A nanobody against a DUF3892 domain

The surface covered by this nanobody was an exposed strand of the target, together with neighbouring strands, loops and a patch of helix. The target was a DUF3892 domain-containing protein from Actinomycetes. Every structure and every change in binding described here came from computation, and none from measurement.

Target sequence: MAVQITHVRFSGFQKTHEAISTFRWKNDGDGDTGDSSKAEMVDYLDNRGGRAFVSSGANRVEVGTVHPSGGTPYLRTYADKVWTNNLLSLPTF

Starting nanobody: DVQLVESGGGLVQPGGSLRLSCAYSGSTLRLYEVDWYRQAPGKERELVAGIIPGASPAADSTNYADSVKGRFTISRDSAKNTVYLQMNSLKPEDTAVYYCNAEFQEGRRLYEYWGQGTQVTVSS

The two are predicted to dock like this:
């Protein structure tokens, strides 16, 4: 199962990957849409065999999880460069 | 147990140079990326420079914040498990605690670690 992340919501003023609290997505298979929390997305990617992507022009960039030591896991693309900020460039909602 | 140890900070006059080191140990996973951040008193932590190792040092991908381009250089020595930040033409605005951040990759997961930081003070 694969979803396209289309929008993000931040939990505060900081626009960092850690601060993304909610993800809006569209399911590639059936066209379903929804909103999921950071924790739900981490569980989907880490434990449920899920895949997630962000569109960047004509390309798709895969989203993975980041597991900070002593902190809460969060989502980030690992395109080729963390400096591209593919998730941080999405529209908010 | 993964450890990151920064060193090389200190007091330096404006225009001077310092080289910071970030020595990493304790991981069997592939090093994906190392970034240097800094935080000045009363300010938010900011990304300074980053390196994504390629197949060889010539294939490494490096990036810099605009405020340090041309003055700072990030590099690595994989034989020593160490990443360097060479800081030239230092300014009072560069005064901060500098932190090393490293990510190690297992499949689709990145495991992130922080060092304790090293103080850099640029003062006349």
């Amino acid at each position: 199962m694969a979803v396209q992340i289309t929008h993000v919501r931040f939990s505060g003023f900081q626009k960092t990957h850690e601060a993304i609290s909610t993800f809006r997505w569209k399911n590639d298979g059936d066209g379903d849409t929804g909103d999921s929390s950071k924790a739900e997305m981490v569980d989907y990617l880490d434990n449920r065999g899920g895949r997630a992507f962000v569109s960047s022009g004509a390309n798709r960039v895969e989203v993975g999880t980041v597991h900070p030591s002593g902190g809460t896991p969060y989502l980030r693309t690992y395109a080729d460069k963390v400096w591209t900020n593919n998730l941080l460039s999405l529209p908010t909602f | 147990d993964v450890q990151l140890v920064e060193s090389g900070g200190g007091l330096v006059q404006p225009g001077g140079s310092l080289r910071l080191s970030c020595a990493y140990s304790g991981s069997t996973l592939r090093l994906y990326e190392v970034d240097w951040y800094r935080q000045a008193p009363g300010k938010e932590r900011e990304l300074v420079a980053g390196i994504i190792p390629g197949a060889s040092p010539a294939a490494d991908s490096t990036n810099y914040a605009d405020s340090v381009k041309g003055r700072f250089t990030i590099s690595r020595d994989s034989a020593k498990n160490t990443v360097y930040l060479q800081m030239n033409s230092l300014k009072p605005e560069d005064t901060a605690v500098y932190y090393c951040n490293a990510e190690f990759q297992e499949g689709r997961r990145l495991y992130e670690y922080w060092g304790q930081g090293t103080q850099v003070t640029v003062s006349s």

Residues are numbered sequentially along each chain, without an antibody numbering scheme. In the starting model, the binder's CDR3 ran alongside target residues T65 to S69, while CDR1 and the framework met the loop from target Y78 to W83. Each variant was made from the incumbent, the best design up to that point, and compared with it. Replacements always refer to the binder.

1. Against the starting design, the Y32W and E33D variant lost heavily on predicted affinity. In CDR1, Y32 had rested against target Y78 and hydrogen-bonded to its backbone, while E33 touched target V82. The variant could not be placed reliably on the target, so neither the larger ring nor the shorter acid could be singled out.

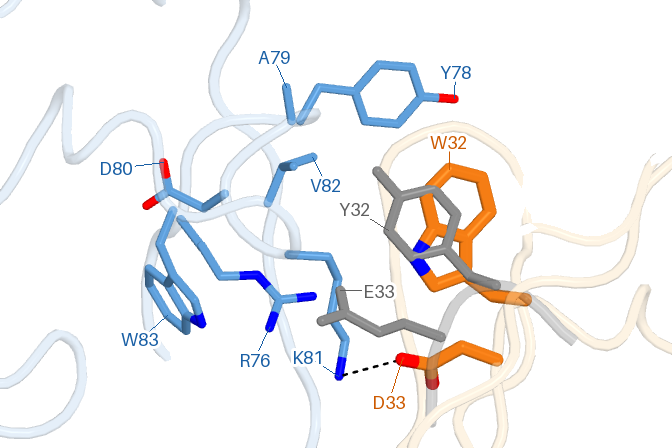
Y32W and E33D near target Y78 and V82, with old side chains in gray, new ones in orange and target residues in blue. These views use one predicted model apiece and draw its polar contacts as dashes; the text follows the consensus of the predictions, so the two can differ.

2. L110D with Y111M seemed to diminish modelled affinity sharply. In CDR3, L110 had made backbone hydrogen bonds with target T65 and H67 and leaned on V66, and Y111 had lain against target H67. No dependable complex emerged. A charge beside the valine or the loss of a ring beside the histidine could each have been costly.

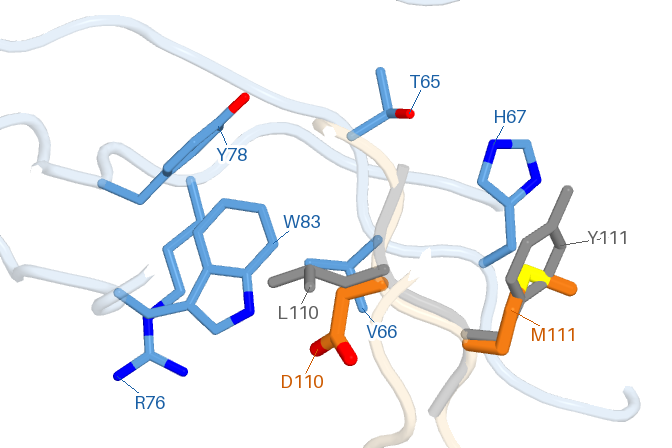
L110D and Y111M with target T65, V66 and H67.

3. Against the incumbent, Y111R likely lost on predicted binding, and by a wide margin. This single replacement left the binding mode uncertain. The inference was that target H67 suited the flat aromatic face of tyrosine better than a flexible, positively charged arginine.

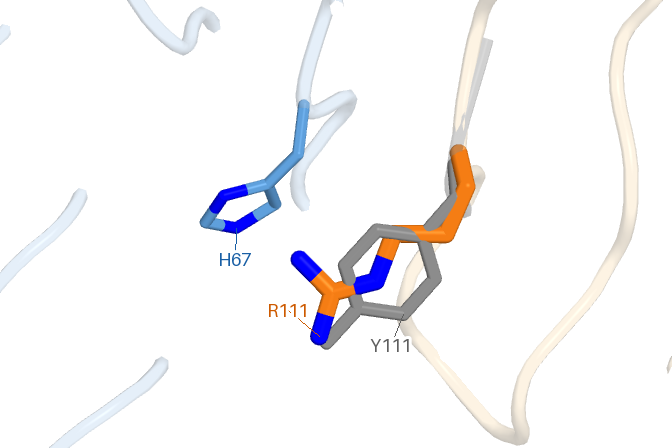
Y111R beside target H67.

4. Applied to this binder, R108M was predicted to be about neutral for binding. The CDR3 arginine had touched target E62 and Y78 but sat near the like charge of target R51. Methionine removed that repulsion, kept those contacts and the backbone bond to target T65, and reached target V63 and G64. The pose shifted: binder Q105 gained hydrogen bonds to target Y78 and W83, while binder Y113 left target S69. Gains and losses may have cancelled, and the incumbent stayed.

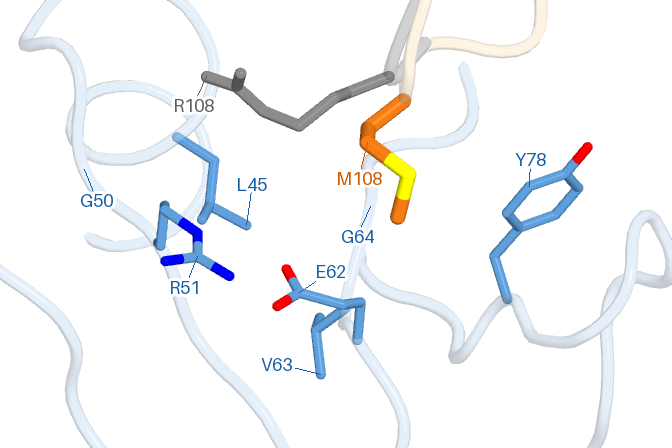
R108M among target R51, E62, V63, G64 and Y78.

5. Against the incumbent, the Q105M variant won on predicted affinity. Glutamine at this CDR3 position had made no lasting contact, whereas methionine settled against target Y78. A flexible, nonpolar side chain suits an aromatic ring, which plausibly outweighed the loss of the backbone bond between binder R108 and target T65. Q105M was carried forward.

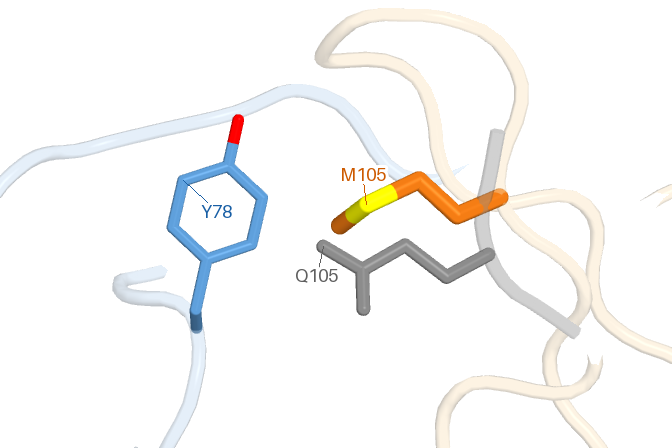
Q105M beside target Y78.

6. L110W seemed to weaken computed affinity greatly. Tryptophan kept leucine's backbone bonds and its contacts with target V66 and Y78, and added target G64. Nearby, binder R108 exchanged a backbone hydrogen bond to target Y78 for one to T65, and binder E112 lost touch with target V66. The bulky ring may have fitted poorly in a space suited to leucine.

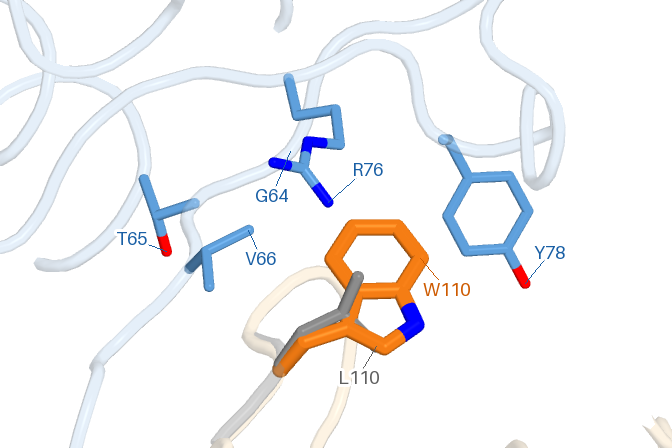
L110W with target G64, T65, V66 and Y78.

7. Against the incumbent, E112I likely lost on modelled binding. Like glutamate, isoleucine touched target V66 and made backbone bonds with H67 and S69, but the pose moved. Binder Y32 traded its hydrogen bond to the target Y78 backbone for one to W83, binder E33 lost its salt bridge with target R76, and binder L47 left target W83. The cost appeared to lie in this wider rearrangement.

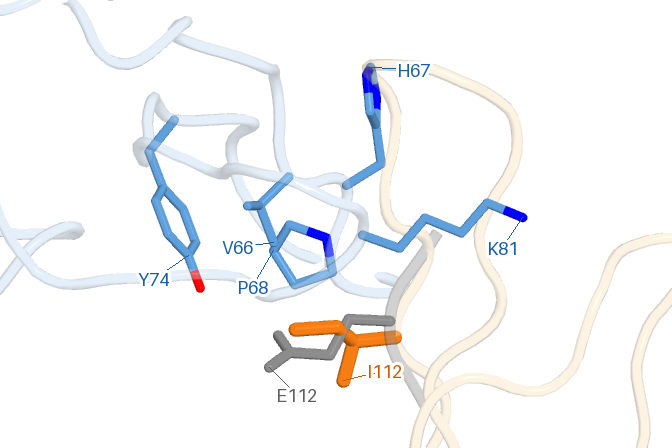
E112I near target V66, H67, P68 and Y74.

8. Y32D was predicted to be detrimental to binding the target. Tyrosine had supplied both a ring against target Y78 and a hydrogen bond to its backbone, while aspartate made no stable contact. The salt bridge from binder E33 to target R76 also disappeared. The short acid probably could not span the gap that tyrosine had filled.

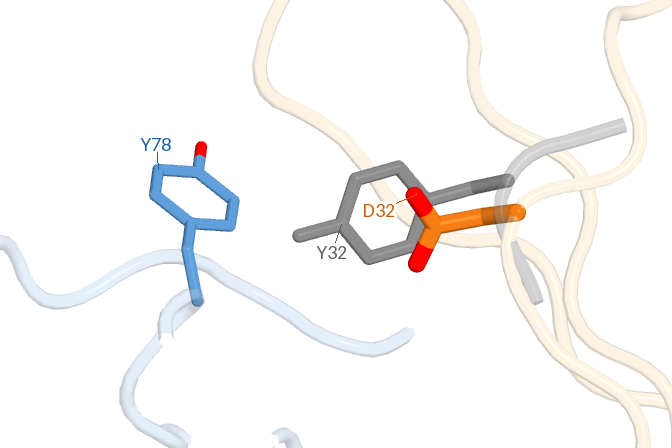
Y32D near target Y78.

9. The E103Q variant beat the incumbent on predicted affinity. The CDR3 glutamate had formed salt bridges with target R76 and K81. Glutamine gave these up, but hydrogen-bonded to R76 and touched target V66, and binder L110 now reached R76 too. Burying a charge costs hydration, so a neutral side chain may have been easier to accommodate beside the valine. E103Q joined Q105M in the incumbent.

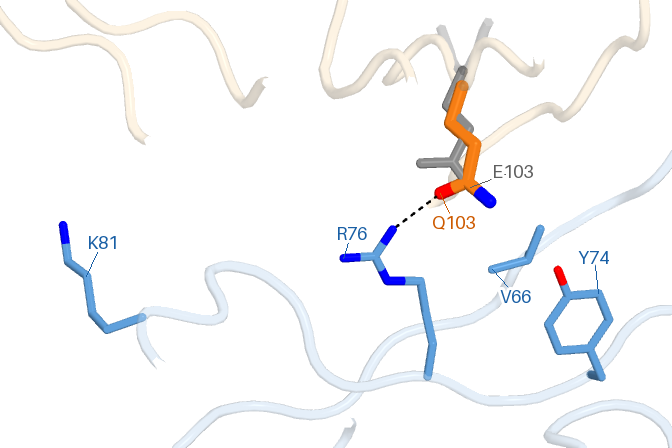
E103Q among target V66, Y74, R76 and K81.

10. L110Q with Y111F seemed to reduce predicted affinity severely. Glutamine retained the backbone bonds and target V66, but lost leucine's contacts with target R76 and Y78. Phenylalanine still lay against target H67. Binder Q103 lost its hydrogen bond to R76, and binder R109 its salt bridge and hydrogen bond to target D46. The local changes pointed toward position 110, though this pair alone could not assign the cost.

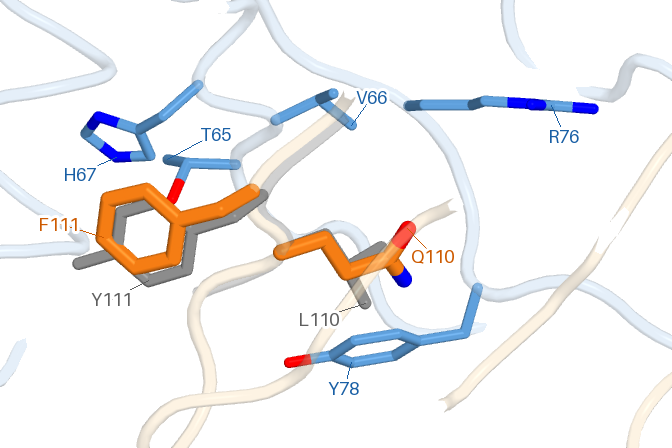
L110Q and Y111F with target V66, H67, R76 and Y78.

11. Against the incumbent, Y32G with R109T likely lost badly on computed binding. Glycine removed the ring that met target Y78. In CDR3, R109 had formed a salt bridge with target D46, hydrogen-bonded to N47 and the D46 backbone, and touched H67; threonine has neither its reach nor its charge. The model found no trustworthy arrangement, leaving each replacement's share unknown.

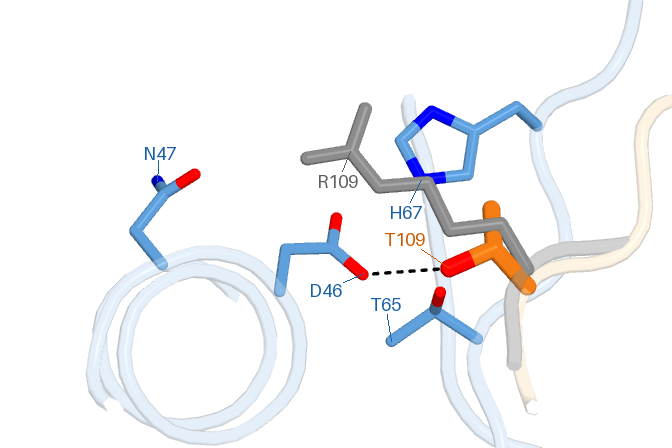
R109T near target D46, N47 and H67.

12. Applied together, R109N and Y111G were predicted to be highly detrimental to binding. Asparagine could not offer arginine's charge to target D46, and glycine left no side chain to cover target H67. Again the complex could not be modelled with confidence. Either loss might have sufficed, and glycine may also have loosened CDR3.

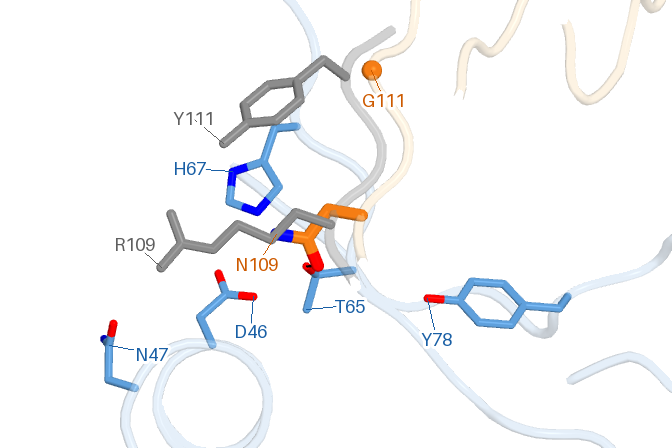
R109N and Y111G near target D46, N47 and H67.

13. The G50S and L110I variant lost to the incumbent by a large margin in predicted affinity. At binder position 50 in CDR2, serine only grazed target W83, as glycine had. Isoleucine kept the backbone bonds and target V66 and Y78, but lost R76. Binder R108 switched its backbone bond from target Y78 to T65, and binder E112 lost a hydrogen bond to target Y74. Isoleucine's branching near the backbone may have mattered, but its effect was not separated from serine's.

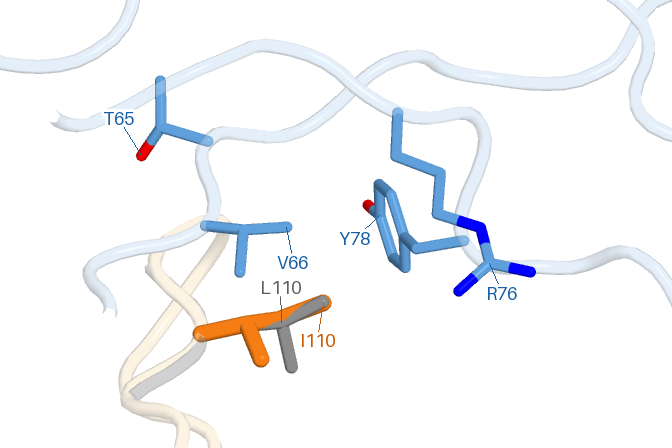
L110I with target T65, V66, R76 and Y78.

14. E112D seemed to diminish modelled affinity substantially. Despite lying near the like charge of target E18, glutamate had touched target V66, hydrogen-bonded to Y74 and paired with the backbones of H67 and S69. Aspartate held on to S69 and touched P68, but lost the rest, and binder L110 left target Y78. Since the charge was unchanged, side-chain length was the likely issue.

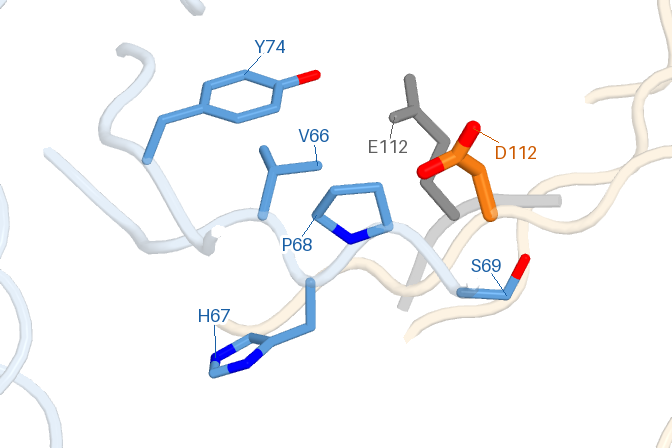
E112D among target V66, H67, P68, S69 and Y74.

15. Against the incumbent, G50Y likely lost heavily on predicted binding. The binder's glycine had brushed target W83, yet tyrosine found no persistent partner. The pose shifted, separating binder L47 from target W83 and breaking the E33 salt bridge to target R76 and the Y32 hydrogen bond to target Y78. Binder Y32 and L110 met W83 instead. The original arrangement perhaps had no room for a ring here.

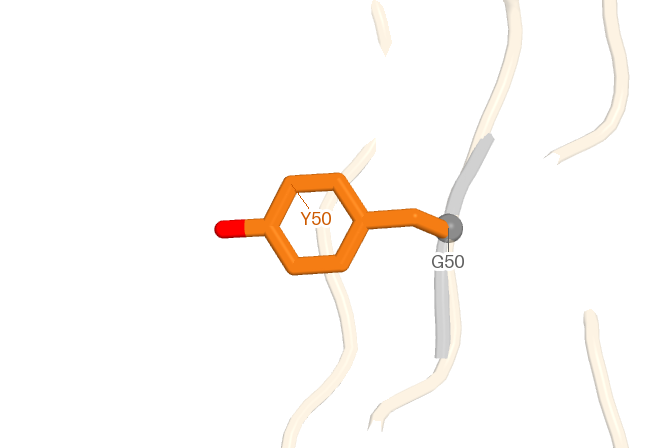
G50Y with the old binder laid onto the new pose and no target residue close enough to be drawn.

16. Applied alone, L110Q was predicted to be strongly detrimental to binding. The backbone bonds and the contact with target V66 survived, but contacts with target R76 and Y78 went, as did binder Q103's hydrogen bond to R76. Thus L110Q could have accounted for the loss in variant 10 without Y111F. Backbone pairing apparently needed support from a well-fitted nonpolar side chain.

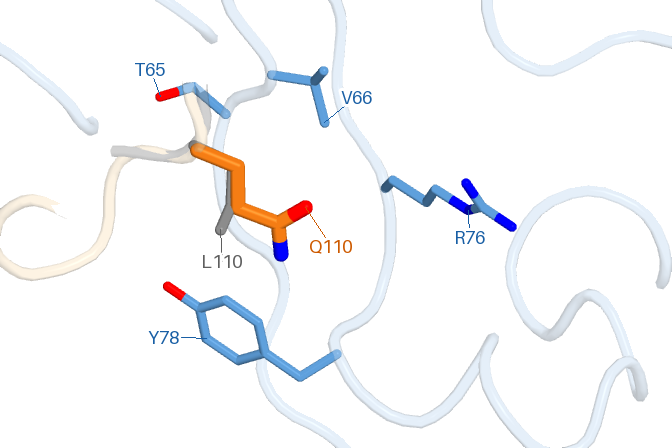
L110Q with target T65, V66, R76 and Y78.

17. Against the incumbent, the L29F and Q103L variant won on predicted affinity. Position 29 in CDR1 had no regular target contact before or after. Leucine at 103 gave up the hydrogen bond to target R76 and only skimmed it and V66. Binder Y32 and I52 gained contact with target A79, while the Y32 bond to the target Y78 backbone, the R109 bond to the target D46 backbone and L110's contact with R76 were lost. These contacts did not clearly explain the gain, and neither replacement could be credited alone. Both were kept.

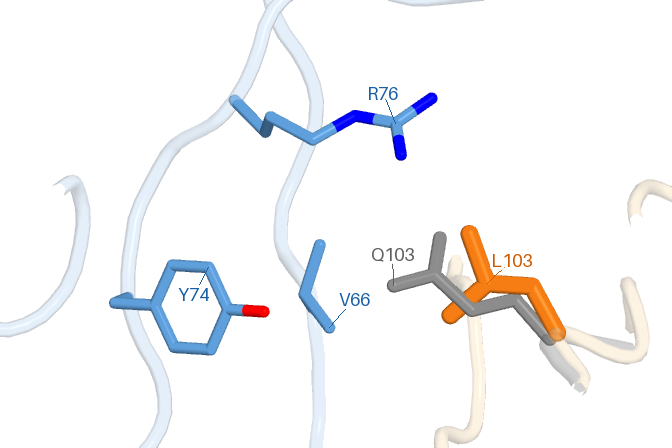
Q103L near target V66, Y74 and R76.

Variant 17 was the best design overall, differing from the start by L29F, E103L and Q105M. Its interface was modelled with confidence, and its predicted binding was far better than the starting design's.

Final nanobody: DVQLVESGGGLVQPGGSLRLSCAYSGSTFRLYEVDWYRQAPGKERELVAGIIPGASPAADSTNYADSVKGRFTISRDSAKNTVYLQMNSLKPEDTAVYYCNALFMEGRRLYEYWGQGTQVTVSS

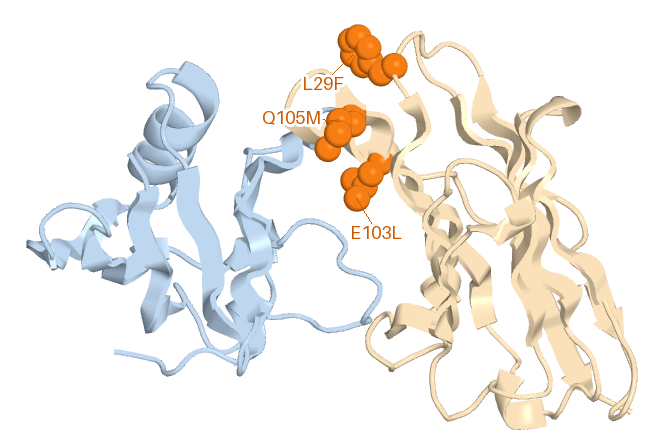
The whole final complex, with the target in pale blue, the binder in pale orange and side chains that differ from the start as orange spheres.

For this target, the predictions favored a CDR3 whose backbone paired with target T65, H67 and S69. Along it, they favored leucine at 110 against target V66 and Y78, tyrosine at 111 against target H67, and a full-length glutamate at 112 reaching target Y74. Arginine at 109 suited target D46, although it was never replaced alone. Around target Y78 and A79, the preferred binder side chains were tyrosine at 32 and methionine at 105, while binder E33 paired with target R76 and framework L47 and N63 covered target W83. Position 103 did better uncharged, and 108 tolerated methionine as well as arginine. The predictions argued against polar or oversized residues at 110, arginine at 111, aspartate or isoleucine at 112, aspartate at 32, and a bulky ring at binder position 50.